# Fitting an antibody to a helical site on calpastatin

This site on calpastatin poses a mixed chemical problem: nonpolar helix surface lies beside arginines, histidines and glutamines. A binder has to cover the greasy parts without burying polar groups unpartnered.

The target sequence is: MKSHNLERYISAQKSVYQTALGELKSGKKQSHWMWYIFPQIQGLGYTEISKRYAIEDLEEAAEYLQHRMLGPRLILLSHVLLSLETNDAHKIFGSPDDLKLKSCMTLFSHVPGADPVFELVLKKFFNGLKDHITLKILNLQNQN

The starting antibody Fv is: VH: QITLKESGPTLVKPTQTLTLTCTVSGFDSVNLLVHWIRQPPGKALEWLGVISLVVFKAYNAAFMSRLTITKDNSKNQVVLTMNNMDPVDTATYYCARTDIDNPDDFYWGQGTLVTVSS VL: DIQMTQSPSSLSASVGDRVTITCKASQDINKDVAWYQQKPGKAPKLLIYDASKRKTGVPDRFSGSGYGTDFTFTISSLQPEDIATYFCQQLYRMRQTFGQGTKLEIK

Predicted structure:
Amino acid sequence: MKSHNLERYISAQKSVYQTALGELKSGKKQSHWMWYIFPQIQGLGYTEISKRYAIEDLEEAAEYLQHRMLGPRLILLSHVLLSLETNDAHKIFGSPDDLKLKSCMTLFSHVPGADPVFELVLKKFFNGLKDHITLKILNLQNQN
Amino acid sequence: QITLKESGPTLVKPTQTLTLTCTVSGFDSVNLLVHWIRQPPGKALEWLGVISLVVFKAYNAAFMSRLTITKDNSKNQVVLTMNNMDPVDTATYYCARTDIDNPDDFYWGQGTLVTVSS
Amino acid sequence: DIQMTQSPSSLSASVGDRVTITCKASQDINKDVAWYQQKPGKAPKLLIYDASKRKTGVPDRFSGSGYGTDFTFTISSLQPEDIATYFCQQLYRMRQTFGQGTKLEIK
Repeated sequence: MKSHNLERYISAQKSVYQTALGELKSGKKQSHWMWYIFPQIQGLGYTEISKRYAIEDLEEAAEYLQHRMLGPRLILLSHVLLSLETNDAHKIFGSPDDLKLKSCMTLFSHVPGADPVFELVLKKFFNGLKDHITLKILNLQNQN
Repeated sequence: QITLKESGPTLVKPTQTLTLTCTVSGFDSVNLLVHWIRQPPGKALEWLGVISLVVFKAYNAAFMSRLTITKDNSKNQVVLTMNNMDPVDTATYYCARTDIDNPDDFYWGQGTLVTVSS
Repeated sequence: DIQMTQSPSSLSASVGDRVTITCKASQDINKDVAWYQQKPGKAPKLLIYDASKRKTGVPDRFSGSGYGTDFTFTISSLQPEDIATYFCQQLYRMRQTFGQGTKLEIK
């Protein structure tokens, strides 16, 4: 039985969530919060912070979506992205955070029973294409 | 001031559909979550489901096949619909609200007893 | 589902006694437990959240502790008005589950 420490996201989001929500509503990310708000699968980043806030596997991603705060927040922020007039993730996030969004949406769209919003974000901003590196990592984990 | 009030029938016959309405005052519809929770007489509380005033919903899998939660934002109402009622569904039904940013701070309605009998 | 196993199911104690009620979660839920008091015919009243934090207006005799899977609720000196059913709630997931309750009576 595996225990996931989602508290790291709760603690990090306490100071940045309202800022992230406001910046996304305005259509432009302007501060540093990507790892805490749109987490990605482990194995993509090389920095201490990217490793600390990486999602370990699909089981942790599922626990993240089922979490009373983290799940609703991610779904809400994804709907905010859908409401924006632009279809250009680079205009919103810049580089490389636009690709981090793609990686995040790919990961969470693969959780069984996940909200369809994650695939809708991929359709709107990335022509429905998924992050192949994320898919490769998930496939390797599934071979365990 | 946050207020919640459940309304609907207090007696339902077996096989009929229960419809309960929760009228909710609220500040921030984006963050608002409304839960339905029931308590059979002398038994533990059972969580039925939740809806946000945006698009988020979640249901207890044990009730999913006969339970629907909907909303009417113009009336600040959340509606519970539960098909194929049975005497074991006799319970006090509560609506309760939380906020995504304060998810442990439940505001409970007064509850309404629904009796299912012929 | 995260199961919350509460004990005892009932308890009889005298005014001034220390009362202890426990809940065990079927998986690690961090500190995401609340404790409620419920009197007959009334909605539940929140006493303790985050395992150990007292809601505003709740008397000091009510306390909670625990982390992970094992949680304890305590009334340090039982008062006559404390006759009620008490239960725990896990708040780790959006789908909540509740303990079966402890009916507290005064001798």

None of these binders has been made or assayed, so structures and outcomes alike are computed. HC and LC mark the binder's heavy and light chains, and numbering runs sequentially along each chain.

## HC asparagine 31 to arginine, LC leucine 91 to aspartate

If the binder carries these mutations, does binding get stronger? No, it is predicted to be far weaker than at the start.

Originally, HC Asn31 grazes target Leu76, and the LC Leu91 backbone hydrogen-bonds to target Arg68. The variant cannot be placed reliably on the target, so contacts cannot explain the loss.

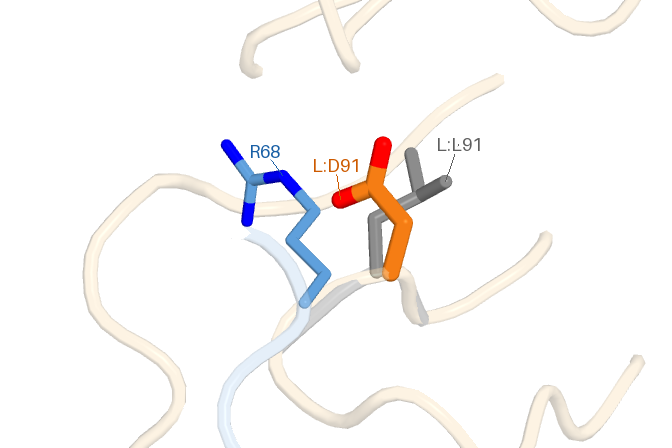
LC leucine 91 to aspartate beside target Arg68, with the old side chain gray, the new one orange and the target blue. Here and below, any dashes link polar atoms that lie close in one sampled model; the text counts only contacts that most of the models share.

## HC aspartate 101 to tyrosine

Does this variant hold the target more tightly? Seemingly not; its predicted grip loosens greatly.

HC Asp101, in CDR-H3, forms a salt bridge with target Arg73 and a hydrogen bond to target Gln18. Tyrosine yields no trustworthy bound structure, perhaps because its ring is too bulky here.

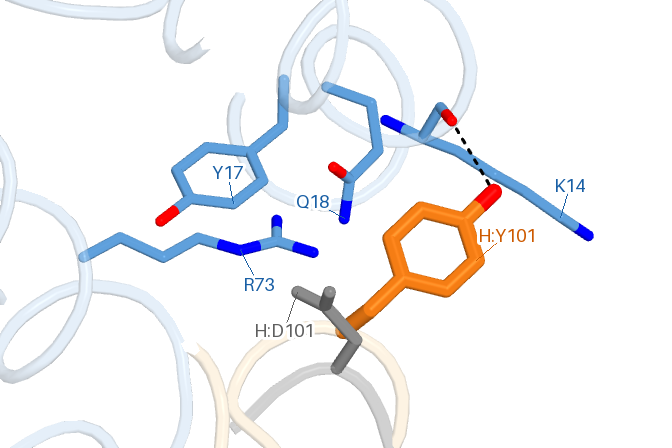
HC aspartate 101 to tyrosine near target Tyr17, Gln18 and Arg73.

## HC phenylalanine 56 to tryptophan

Does this mutation strengthen, weaken or preserve binding? It preserves it, by the computed estimate.

Either ring at this CDR-H2 position rests against target Pro72 and Ile75. The nonpolar patch appears to accept a larger aromatic without rewarding it.

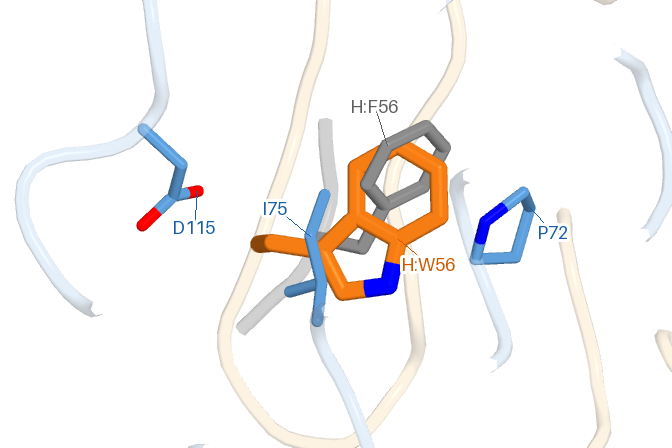
HC phenylalanine 56 to tryptophan near target Pro72, Ile75 and Asp115.

## HC aspartate 104 to glycine

Is this variant worse at binding than the best design so far? No, they are predicted to be comparable.

Glycine gives up a salt bridge to target Arg68, which may be dispensable because LC Asp32 also pairs with that arginine. Nearby, HC Ile100 replaces HC Pro103 against target Met69, and HC Asp101 loses its bond to target Gln18. The starting design stays.

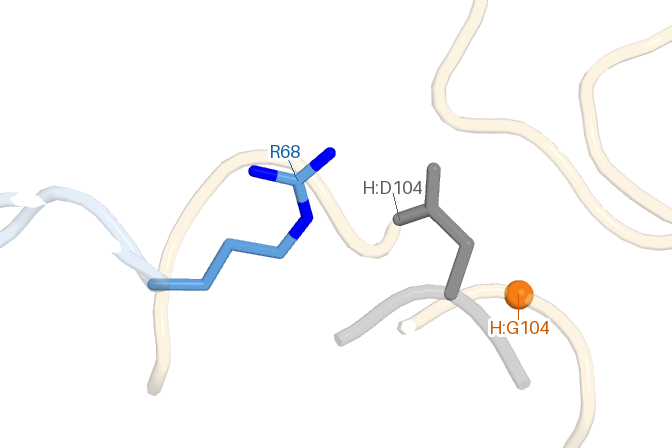
HC aspartate 104 to glycine beside target Arg68.

## HC valine 55 to histidine

Which binds more tightly, this variant or the best design so far? The variant, according to the prediction.

Both side chains lie against target His79. The flat histidine ring may offer a broader contact surface, though it finds no new partner. HC His55 is carried forward.

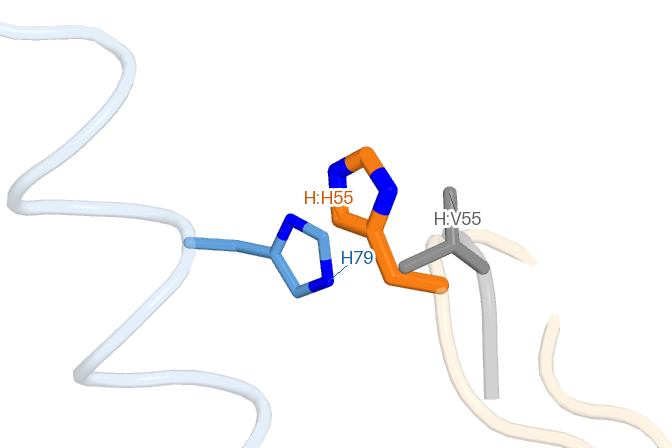
HC valine 55 to histidine beside target His79.

## HC aspartate 104 to glycine, LC asparagine 30 to tyrosine

With this pair, does binding get stronger? No, it is expected to stay about the same.

LC Asn30, in CDR-L1, only brushes target Glu7 in this design. Tyrosine leans on that glutamate and hydrogen-bonds to target Asn5 and the target His4 backbone, while HC Gly104 again forfeits the bridge to target Arg68. The added contacts bring no net gain, and the pair is dropped.

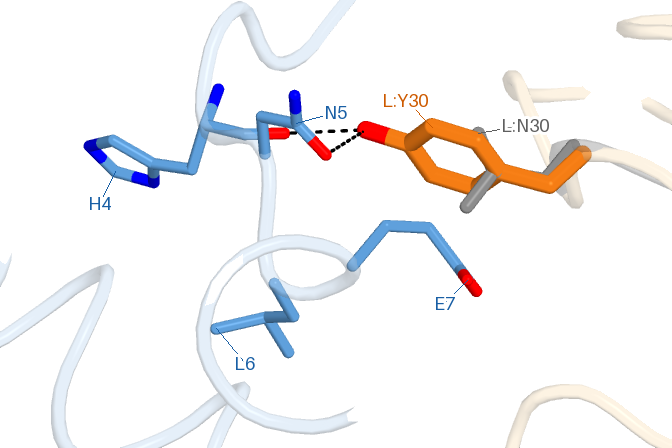
LC asparagine 30 to tyrosine near target His4, Asn5 and Glu7.

## HC histidine 55 to proline, LC leucine 91 to aspartate

Does this variant hold on more tightly? Seemingly not; its modelled grip loosens.

HC Pro55 stays against target His79 and adds a backbone hydrogen bond to it. LC Asp91 keeps the backbone bond to target Arg68 and also presses against it. These contacts do not explain the decline, although partly burying a carboxylate may be costly.

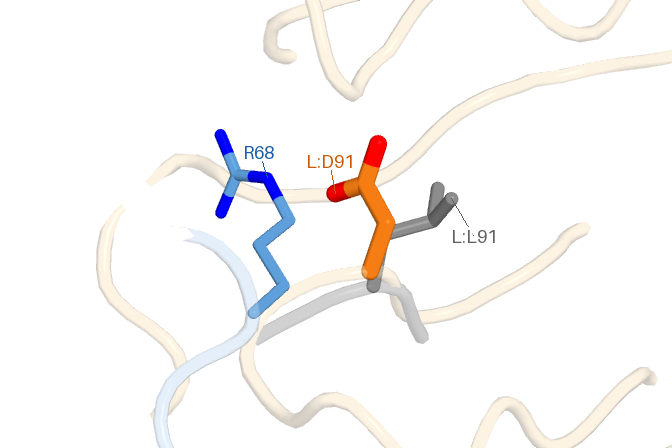
LC leucine 91 to aspartate beside target Arg68.

## HC valine 30 to isoleucine, HC aspartate 101 to asparagine

Is this step likely to strengthen, weaken or preserve binding? It strengthens it, by the computed estimate.

HC Ile30, in CDR-H1, reaches target Leu76, where valine has no lasting contact. HC Asn101 trades the salt bridge with target Arg73 for a hydrogen bond, and leaves target Gln18 to rest on Tyr17. LC Tyr92 loses its backbone bond to target Arg68.

A charge at HC 101 thus seems unnecessary, though neither mutation can take sole credit. Both are kept.

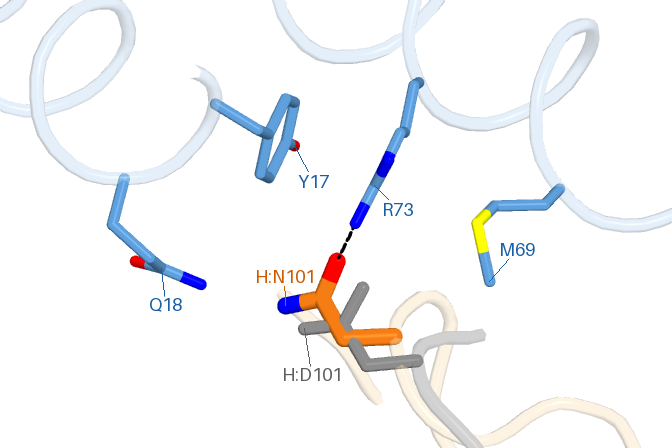
HC aspartate 101 to asparagine near target Tyr17, Gln18 and Arg73.

## LC aspartate 32 to proline, LC leucine 91 to aspartate

Does this variant bind worse than the best design so far? Yes, it is predicted to be worse.

LC Asp32 both lies against target Arg68 and pairs with its charge; proline does neither. LC Asp91 forms a replacement salt bridge and LC Tyr92 regains its backbone bond, but HC Asp104 loses its own bridge. Where an acid sits around this arginine may matter as much as its charge.

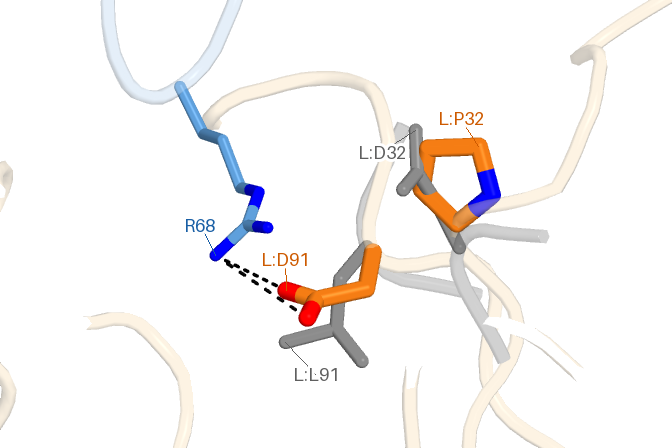
LC leucine 91 to aspartate and LC aspartate 32 to proline around target Arg68.

## HC phenylalanine 56 to leucine, LC aspartate 32 to leucine

Between this variant and the best design so far, which binds more tightly? The existing design does, as modelled.

HC Leu56 still meets target Pro72 and Ile75, with a smaller side chain. LC Leu32 touches target Arg68 but cannot form a salt bridge, and LC Met94 slips off that arginine. Losing either the ring or the charge could be responsible.

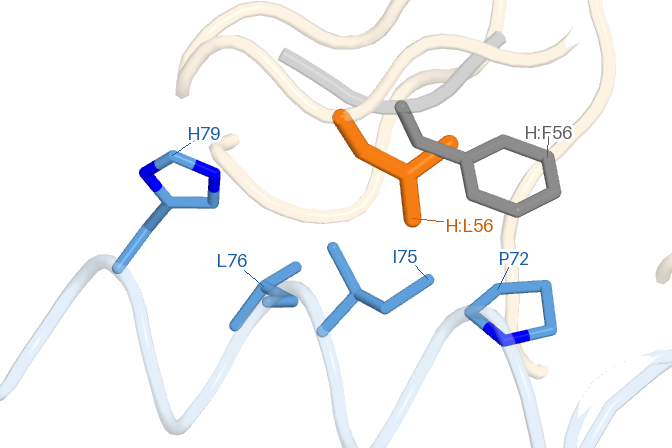
HC phenylalanine 56 to leucine near target Pro72, Ile75, Leu76 and His79.

## HC phenylalanine 56 to tyrosine, HC isoleucine 100 to methionine

If the binder takes both mutations, does binding strengthen? No, predicted binding stays about the same.

HC Tyr56 covers the same target residues as phenylalanine. HC Met100 keeps target Pro72 and extends to Leu76, but a flexible chain may pay for that reach by being held still. Neither is adopted.

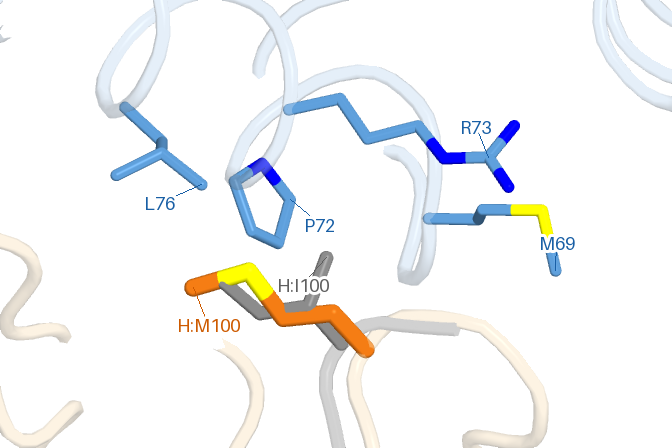
HC isoleucine 100 to methionine near target Met69, Pro72, Arg73 and Leu76.

## LC aspartate 32 to glutamine, LC tyrosine 92 to aspartate

Does this pair tighten the hold on the target? Seemingly not; the computed grip loosens.

LC Gln32 offers target Arg68 a hydrogen bond in place of a salt bridge and close packing. At LC 92, both residues only skim target His67 and Arg68. The lost charge pair is a plausible cause, though this step does not isolate it.

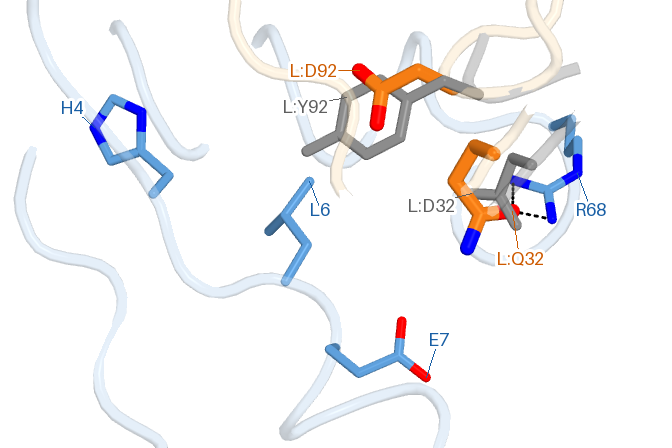
LC tyrosine 92 to aspartate and LC aspartate 32 to glutamine near target His4, Glu7 and Arg68.

## HC histidine 55 to proline, HC phenylalanine 56 to tryptophan

What is the best estimate here: stronger, weaker or unchanged binding? Stronger, by this prediction.

HC Pro55 keeps the contact with target His79, and HC Trp56 those with target Pro72 and Ile75. Neighbouring HC Val54 now also settles against target His79, suggesting that proline reshapes or stiffens CDR-H2. Tryptophan alone is neutral earlier, and proline loses when paired with LC Asp91, so context appears to matter. Both are carried forward.

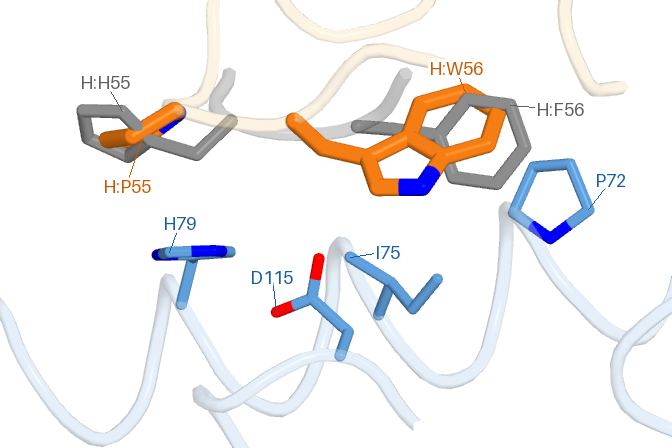
HC phenylalanine 56 to tryptophan and HC histidine 55 to proline near target Pro72, Ile75 and His79.

## HC isoleucine 30 to valine, LC methionine 94 to serine

Is this variant a poorer binder than the best design so far? Yes, the prediction is worse.

HC Val30 still touches target Leu76. LC Ser94, in CDR-L3, preserves the backbone bond to target Gln66 but loses methionine's packing against target Arg68 and Pro72. That missing nonpolar surface is the likelier cause, despite LC Tyr92 renewing contacts with target His67 and Arg68.

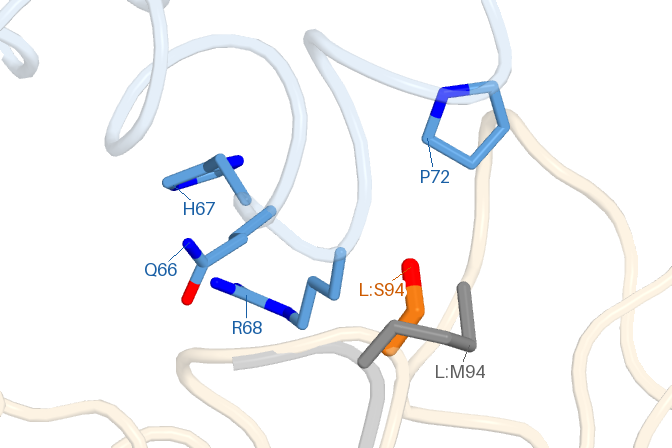
LC methionine 94 to serine near target Gln66, Arg68 and Pro72.

## HC aspartate 104 to glycine, LC methionine 94 to isoleucine

Which binds more tightly, this pair or the best design so far? The new variant, as computed.

LC Ile94 keeps the backbone bond to target Gln66 and the contact with Pro72, while shifting its other packing from target Arg68 to Gln66. HC Gly104 lets go of that arginine. Elsewhere, HC Asn31 gains a hydrogen bond to target Tyr17, and HC Val54 takes over target Leu76 from HC Ile30 and HC Ile100.

Glycine's earlier neutrality hints at a role for the branched isoleucine, but the gain belongs to the pair. Both are kept.

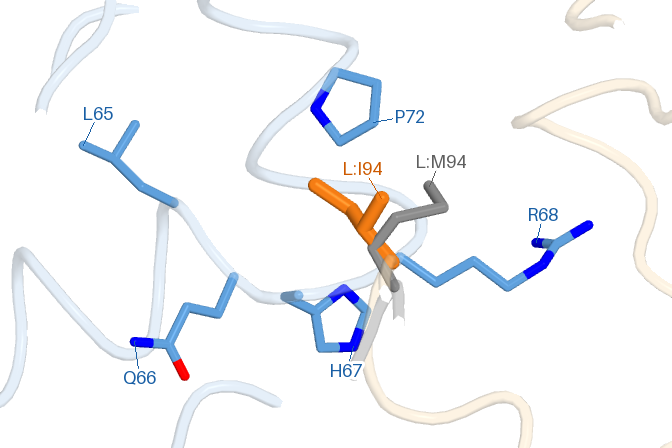
LC methionine 94 to isoleucine near target Gln66, Arg68 and Pro72.

## What does this target want from a binder?

The best design overall carries HC Ile30, Pro55, Trp56, Asn101 and Gly104 with LC Ile94, and is predicted to bind far better than the start.

Its sequence is: VH: QITLKESGPTLVKPTQTLTLTCTVSGFDSINLLVHWIRQPPGKALEWLGVISLVPWKAYNAAFMSRLTITKDNSKNQVVLTMNNMDPVDTATYYCARTDINNPGDFYWGQGTLVTVSS VL: DIQMTQSPSSLSASVGDRVTITCKASQDINKDVAWYQQKPGKAPKLLIYDASKRKTGVPDRFSGSGYGTDFTFTISSLQPEDIATYFCQQLYRIRQTFGQGTKLEIK

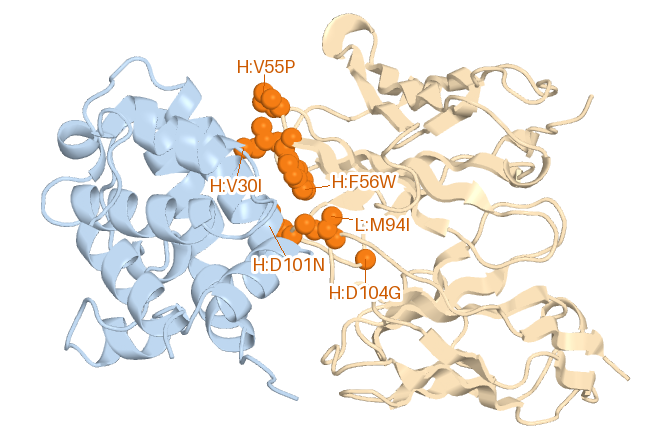
The final complex, with the target pale blue, the binder pale orange and side chains that differ from the start as orange spheres.

The predictions favor nonpolar cover for target Pro72, Ile75, Leu76 and His79. It comes from an aromatic ring at HC 56, compact HC Val54 and Pro55, and hydrophobic side chains at HC 100 and LC 94. They also favor a small polar residue at HC 101 facing target Arg73, an aspartate at LC 32 near target Arg68, and CDR-L3 backbone bonds to target Gln66 and Arg68. The acid at HC 104 appears optional.

They disfavor tyrosine at HC 101 and, on evidence from paired mutations only, serine at LC 94, aspartate at LC 91, arginine at HC 31 and replacement of LC Asp32.